Student: How does a small helical binder grip a surface where greasy side chains lie among acidic and polar ones? That is the problem posed by this TlpA family protein disulfide reductase from Peptoniphilus.

The target sequence: MKKLLIFVLILISFTSCSKKENTSNKNKENNKTNIEIQEENMPKEKILAFNEFKFDTIDTKGNRLSSDDAYKNSKINLIYIWATYCEECKDNLLAIENLKDSFSAEDLNSLSFILDTSINSSTNIDTAEEILKKENITFTSLIPNPTTENSLSKVETVPLTIFVDGNGKILKSYEGILSKDQLETIINSLLNA

The starting 63-residue minibinder: VKLTTEQKLQLLLNYVIYYLNELENVDDGDEEKIAEIIRKIMQTLYKMEEVVEEGAAEAAAAQ

Predicted starting complex, target first:
């Protein structure tokens, strides 16, 4: 019975996919991209459709982490949402890593979610680990699972940087690449609030 | 970069596959857990249908 239910659900899933939506939209990665004159100016804030970000999942190495454990020791938690197919997302990884040079662990914890990974396929996890290793990234990078569905399924743009307090309440969020200086400005503002 | 309709669907499909694997591993006698997992699958499939409809509406409006 259980295997029959699984097959039926798979069949239903395949009946309505990608018929009309050509792989068009070659425009998605161009336009006025970089040099948004925001280095000295504050980047614009994105209002998310969810008010908290909580999770209980594994990292790319299979180690479990819950948001309760991840958030408890820091005033501000930076959560970086990216994907392996997003070339520009890789530019922010090192800037986020180097925030440890500016903030103590009691002030800031950084972690990421890799939107296109899943425990059901090692291919994108291996790709993400190669990217992280190449950039010498040490912060925890996590895999989406059902505990993140109500938040991560609503992400429309990568990269996305979310700041939460020790309880997982979203303080601010930003779409696009943020320089180390922009990140520091945001974090200092949140710490002094 | 904005996620394409396909990228959004792949994200949701990953959740469906996760739930299908849970369903394969749940105790056959645990009917409440089986029903809960099936409900989550159906809810996620419904979200996927909404994503397809939104993509189709956007394509139509661009004409």
């Amino acid at each position: 019975m259980k295997k029959l239910l699984i097959f039926v659900l798979i069949l239903i899933s395949f009946t309505s996919c990608s018929k009309k939506e050509n792989t068009s939209n070659k425009n998605k990665e161009n336009n006025k991209t970089n040099i948004e004159i925001q280095e000295e100016n504050m980047p614009k804030e994105k209002i998310l459709a969810f008010n908290e970000f909580k999770f209980d999942t594994i990292d790319t190495k299979g180690n479990r982490l819950s948001s309760d454990d991840a958030y408890k020791n820091s005033k501000i938690n930076l959560i970086y949402i990216w994907a392996t197919y997003c070339e520009e997302c890789k530019d922010n990884l090192l800037a986020i890593e180097n925030l440890k040079d500016s903030f103590s662990a009691e002030d800031l914890n950084s972690l990421s979610f890799i939107l296109d990974t899943s425990i059901n396929s090692s291919t994108n996890i291996d790709t993400a680990e190669e990217i992280l290793k190449k950039e010498n990234i040490t912060f925890t990078s996590l895999i989406p699972n059902p505990t993140t569905e109500n938040s991560l399924s609503k992400v429309e743009t990568v990269p996305l940087t979310i700041f939460v307090d020790g309880n997982g309440k979203i303080l601010k969020s930003y779409e696009g690449i943020l320089s180390k200086d922009q990140l520091e400005t945001i974090i200092n503002s949140l710490l002094n609030a | 970069v904005k996620l394409t309709t396909e990228q959004k669907l792949q994200l949701l499909l990953n959740y469906v596959i996760y739930y299908l694997n849970e369903l394969e591993n749940v105790d056959d006698g645990d009917e409440e857990k089986i029903a809960e997992i099936i409900r989550k699958i159906m809810q996620t499939l419904y979200k996927m249908e909404e994503v397809v409809e939104e993509g189709a509406a956007e394509a139509a409006a661009a004409q």

Tutor: It has to cover nonpolar surface without stranding polar groups away from water. Every structure and binding outcome we discuss is predicted, not measured. The binder lays its opening loop and first helix across the site, with some help from its second helix. Each trial is compared with the template, the best design so far.

Student: Trial 1 is V1M, at the binder's tip. What happens?

Tutor: It is predicted to boost binding, and M1 enters the template. Valine holds the target's E88 and V158 through backbone hydrogen bonds. Methionine keeps these and also lies against the target's Y85, C86 and V158, while binder L3 picks up target V155. The longer, flexible side chain probably reaches nonpolar surface that valine cannot.

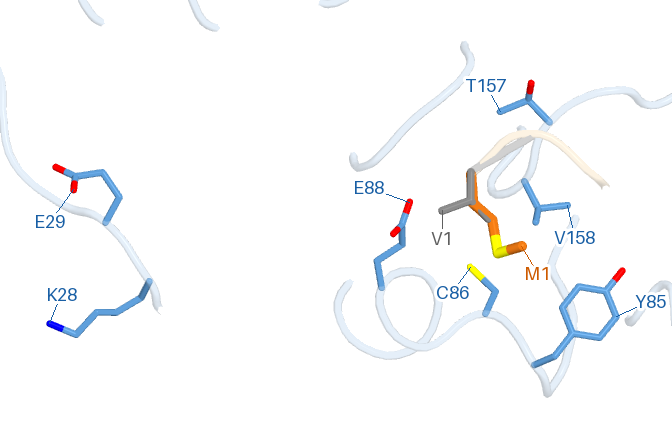
V1M near target Y85, C86, E88 and V158, with the old side chain gray, the new one orange and target residues blue. Only one of the repeated predictions is pictured each time, with dashes for its possible hydrogen bonds; only those that persist from model to model count as bonds in the text.

Student: What about L20F, in the first helix?

Tutor: Predicted binding is about the same, so leucine stays. It touches I6 and L9 in the target's hydrophobic N-terminal stretch, whereas phenylalanine touches F7 and I10, and binder E24 loses a backbone hydrogen bond to target K2. This looks like an even trade of greasy contacts.

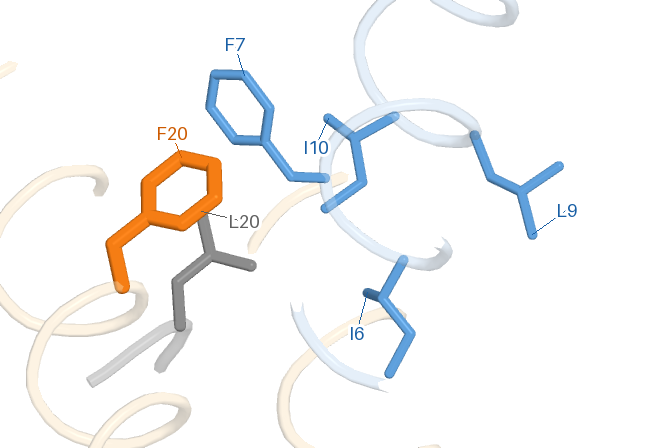
L20F with target I6, F7, L9 and I10.

Student: And Y15S?

Tutor: That leaves predicted binding essentially unchanged, and is not kept. Tyrosine rests against the target's N145, P146 and E149 and hydrogen-bonds to T148. Serine only hydrogen-bonds to E149. The binder repositions, giving up its Y19 hydrogen bond to target E149 and its L20 contact with target I6, but bringing its L11 onto target P144, L152 and S153. That new packing may offset the missing ring.

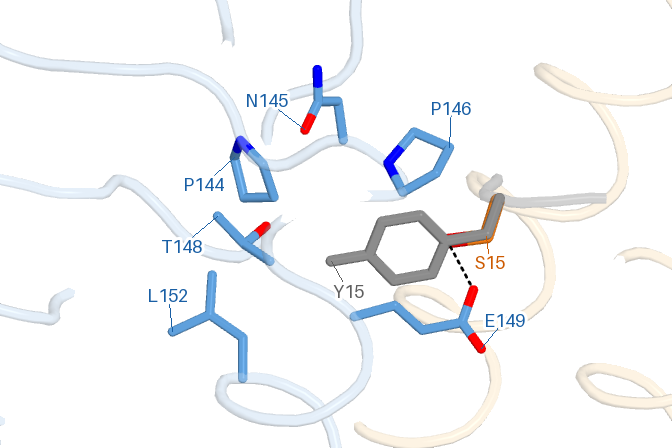
Y15S with target P144, N145, P146, T148, E149 and L152.

Student: How does Y15F fare?

Tutor: It is predicted to boost binding greatly, and F15 joins the template. The hydrogen bond to target T148 goes, but the ring keeps N145, P146 and E149 and adds P144. Binder L11 gains target P144 and L152, and binder T44 settles against target E149. My inference is that tyrosine's hydroxyl costs more to accommodate than its hydrogen bond repays, while a plain ring fits snugly among the prolines.

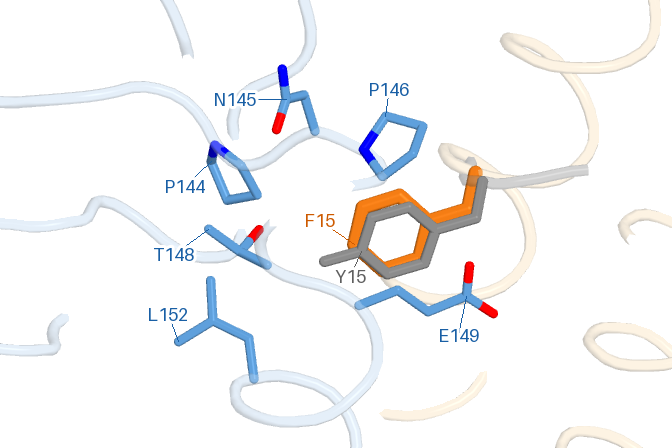
Y15F with target P144, N145, P146, T148, E149 and L152.

Student: Trial 5 combines N14Y+Y18N+E24L. What is the result?

Tutor: Together they are predicted to diminish binding, so none is kept. At binder position 14, asparagine touches target S118 and makes a backbone hydrogen bond to N120; tyrosine spreads over D116, T117 and S118 without that bond. At 18, the change to asparagine keeps target P146 but loses I119. At 24, leucine keeps target I6 but lacks the backbone hydrogen bond to K2. Uncovering I119 could be costly, but the trial cannot separate these effects.

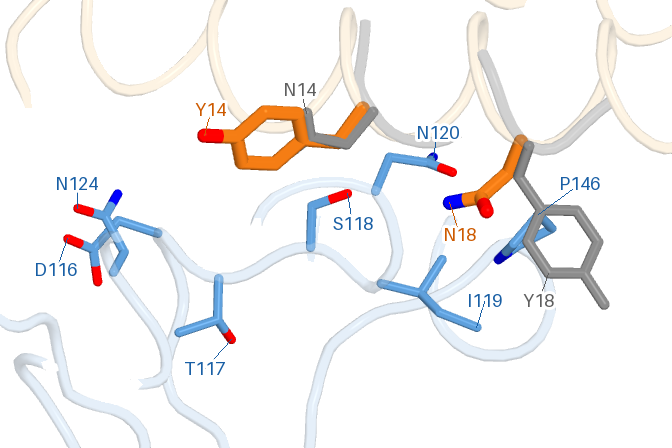
N14Y+Y18N with target D116, T117, S118, I119, N120 and P146.

Student: What does F15K do?

Tutor: Here the prediction is sharply diminished binding, and F15 stays. Phenylalanine's fit against target P144, N145, P146 and E149 gives way to a complex too uncertain to read contacts from. Although E149 offers an opposite charge, lysine probably suits this patch poorly, since its charged end is expensive to take out of water.

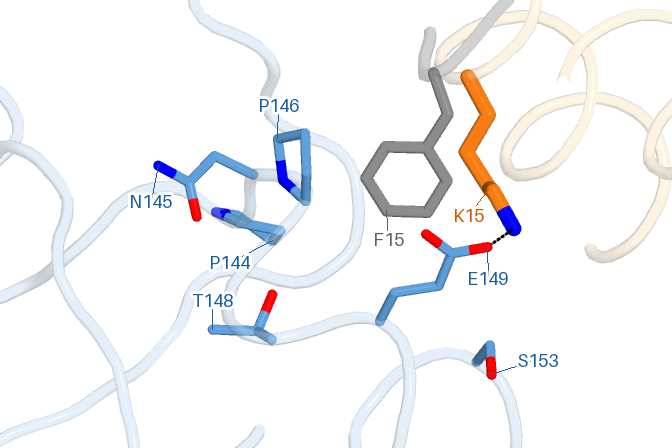
F15K with target P144, N145, P146, T148, E149 and S153.

Student: What comes of I17V?

Tutor: No real change in binding is predicted, and isoleucine remains. Both side chains touch target N120, though the binder sits somewhat differently. Isoleucine's extra carbon apparently adds little against this polar neighbor.

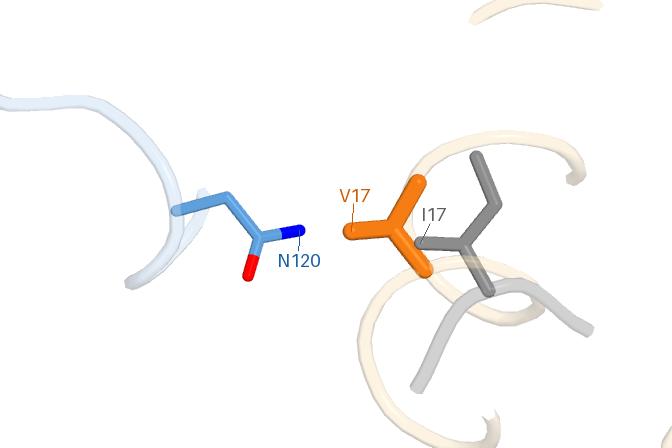
I17V with target N120.

Student: And E6D, early in the first helix?

Tutor: Predicted binding holds level, and the template keeps E6. Neither acid makes a lasting contact with the target, so shortening the side chain at the same charge has little to disturb.

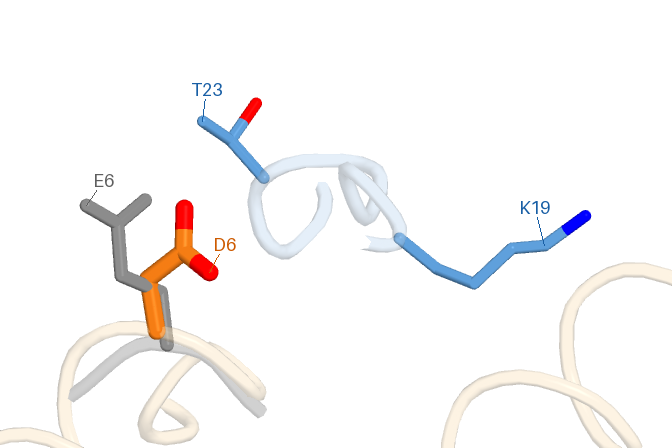
E6D with target K19 and T23.

Student: Trial 9 is Y19F. How does it compare?

Tutor: It is predicted neither to boost nor to diminish binding, and is set aside. Both rings touch target P146, but phenylalanine cannot hydrogen-bond to E149. Binder L11 gains target S153, and binder L12 gains target E149 as binder T44 stops packing there. The hydrogen bond seems dispensable, yet removing a hydroxyl is not automatically a gain, as comparing positions 15 and 19 shows.

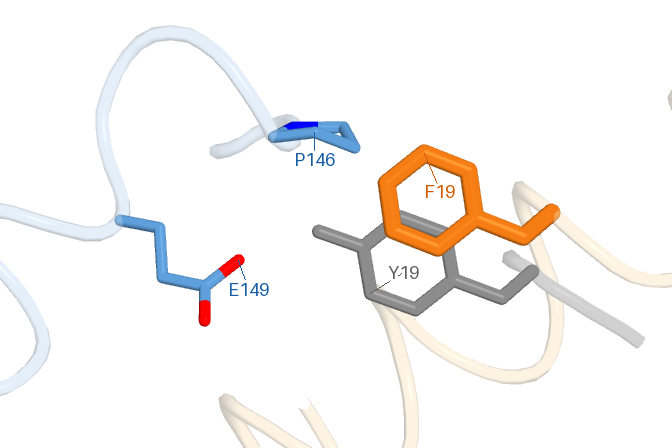
Y19F with target P146 and E149.

Student: What about Q7H+Y19N+D28P?

Tutor: This combination is predicted to boost binding, and all three enter the template. Binder H7 lies against target Y85, as glutamine does. N19 keeps target P146 without the hydrogen bond to E149. P28 gives up aspartate's salt bridge to target K2, and binder L23 and V26 lose their backbone hydrogen bonds to that lysine too. The binder adjusts its seating, and its L12 meets target E149. Histidine's ring may suit Y85, and proline may stiffen its loop, but the contacts do not clearly explain the gain, and no single substitution can take the credit.

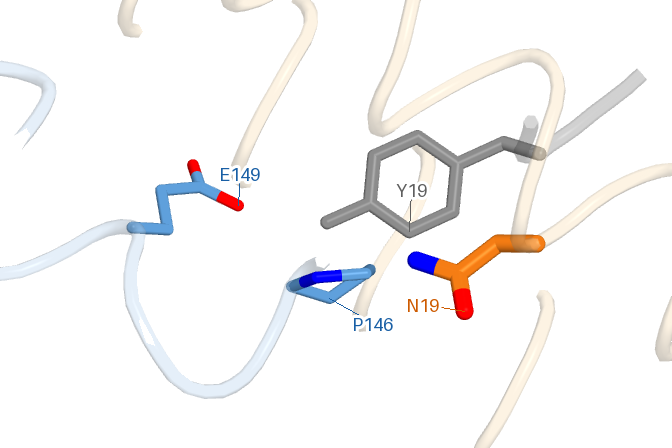
Y19N with target P146 and E149.

Student: What happens with I17L?

Tutor: Binding is predicted to stay much as it is, so I17 remains. Leucine only grazes target N120, where isoleucine rests against it, and binder N21 loses its hydrogen bond to N120. Taken with valine, this suggests that the exact aliphatic shape matters little here.

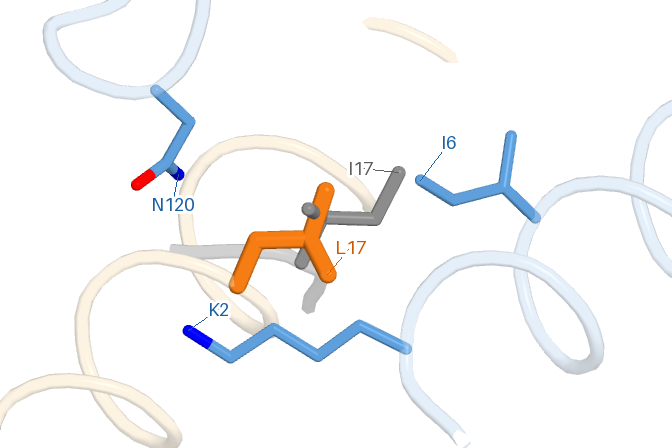
I17L with target K2, I6 and N120.

Student: And E6R+K8R+F15H?

Tutor: The set is predicted to diminish binding severely, and is dropped. In the template, binder E6 is free of the target, K8 forms a salt bridge with target E156, and F15 covers the patch around target P146. The variant has no reliable modelled arrangement, so its contacts are unknown. A more polar ring at 15 is a plausible cause, given the tyrosine and lysine results, but either arginine could contribute.

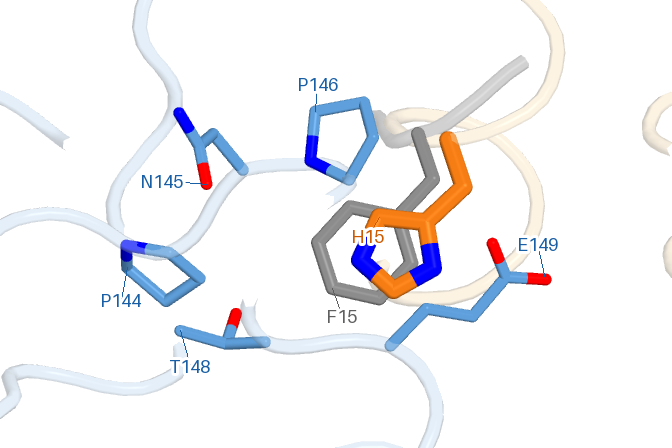
F15H with target P144, N145, P146, T148 and E149.

Student: Trial 13 is L45M, in the second helix. Does it matter?

Tutor: It makes no appreciable difference to predicted binding, and leucine stays. Binder L45 touches target S13 in the starting design, but in this template it has no consistent partner on the target, and methionine finds none either.

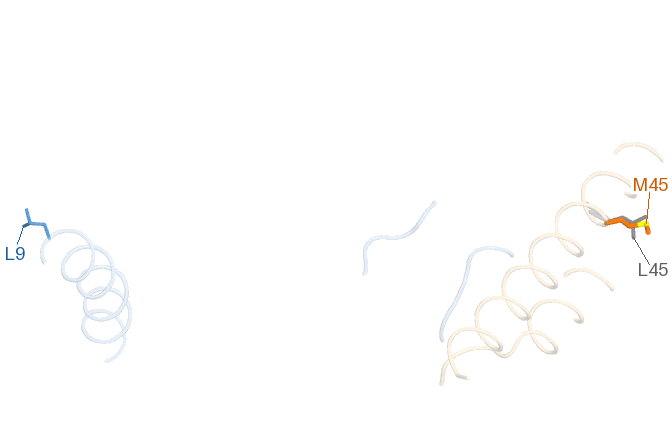
L45M with target L9.

Student: How about E24H?

Tutor: Again the predicted binding is about equal, and E24 is retained. The binder moves on the target, but neither side chain engages it steadily. Position 24 has lost its earlier contacts with the target's N-terminal stretch, which probably explains why its charge matters little.

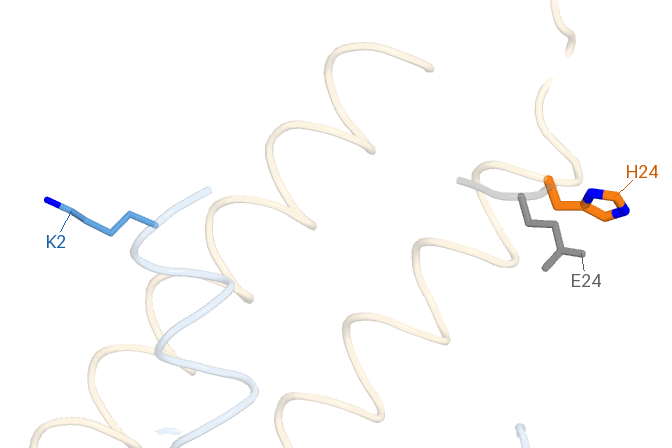
E24H with target K2.

Student: What follows from K47A?

Tutor: Predicted binding is practically unaltered, and the template keeps K47. Lysine lies along target E149, forms a salt bridge with it and hydrogen-bonds to N150, whereas alanine just brushes E149. Binder E54 also comes near the like-charged target E156. The contacts alone would suggest a loss. Perhaps water competes so well for these polar groups that pairing them earns little.

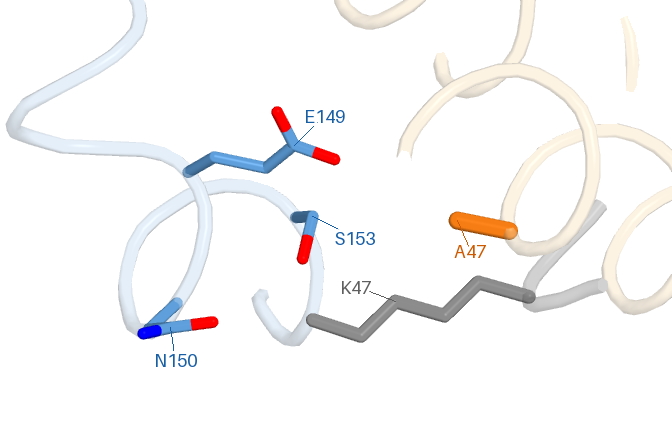
K47A with target E149, N150 and S153.

Student: And L12I?

Tutor: That substitution is predicted to diminish binding, so L12 stays. Leucine nestles against target E149, while isoleucine loses that contact and only skims S153. The two are isomers, so shape is the likely cause: isoleucine branches next to the backbone, which changes its reach and suits a helix less well.

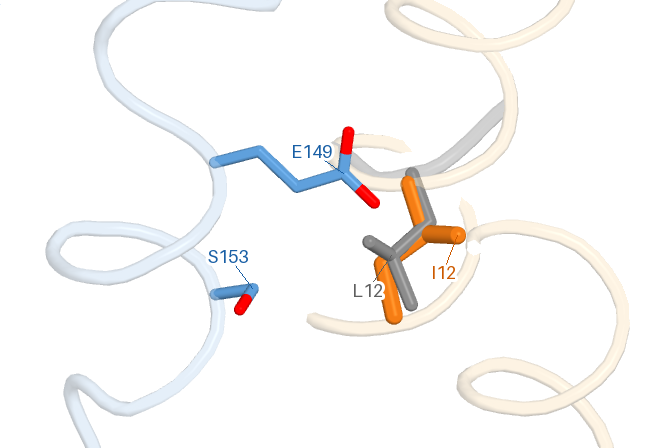
L12I with target E149 and S153.

Student: Which design comes out best overall?

Tutor: The template from trial 10, carrying V1M+Q7H+Y15F+Y19N+D28P. Its modelled interface is confident, and together these substitutions are predicted to boost binding greatly over the start.

Its sequence: MKLTTEHKLQLLLNFVIYNLNELENVDPGDEEKIAEIIRKIMQTLYKMEEVVEEGAAEAAAAQ

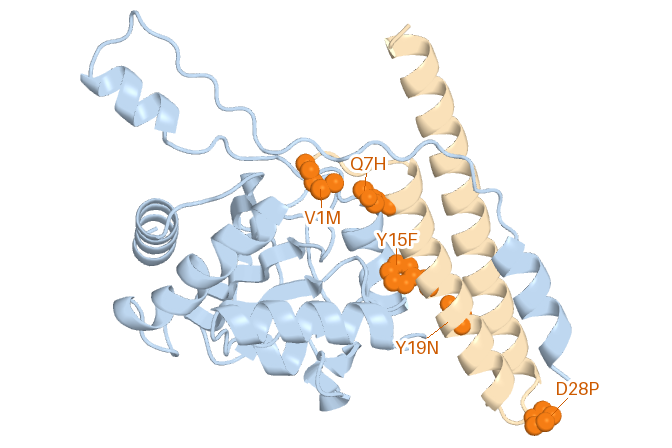
The whole final complex, with the target pale blue, the binder pale orange and side chains that differ from the start as orange spheres.

Student: So what does this target want from a binder?

Tutor: The predictions favor well-shaped nonpolar side chains at a few places. Foremost is phenylalanine at binder position 15, against target P144, N145, P146 and E149. They also favor methionine at 1, reaching target Y85, C86 and V158, and leucine at 12, against target E149.

Around these, the model keeps binder L3 and L11 on the target's nonpolar surface near L115, Y18 on target I119 and P146, and H7 on target Y85. Backbone hydrogen bonds join binder positions 1 and 3 to target V158 and E156, and binder K8 pairs with E156. None of these features is tested in isolation.

Binder positions 6, 17, 20, 24, 45 and 47 tolerate the single substitutions tried, and the hydrogen bond from 19 and salt bridge from 47 appear optional. The predictions argue against lysine or tyrosine in place of F15, isoleucine at 12, and the combinations N14Y+Y18N+E24L and E6R+K8R+F15H. On this surface, they favor close nonpolar fit over adding a partner for every polar group.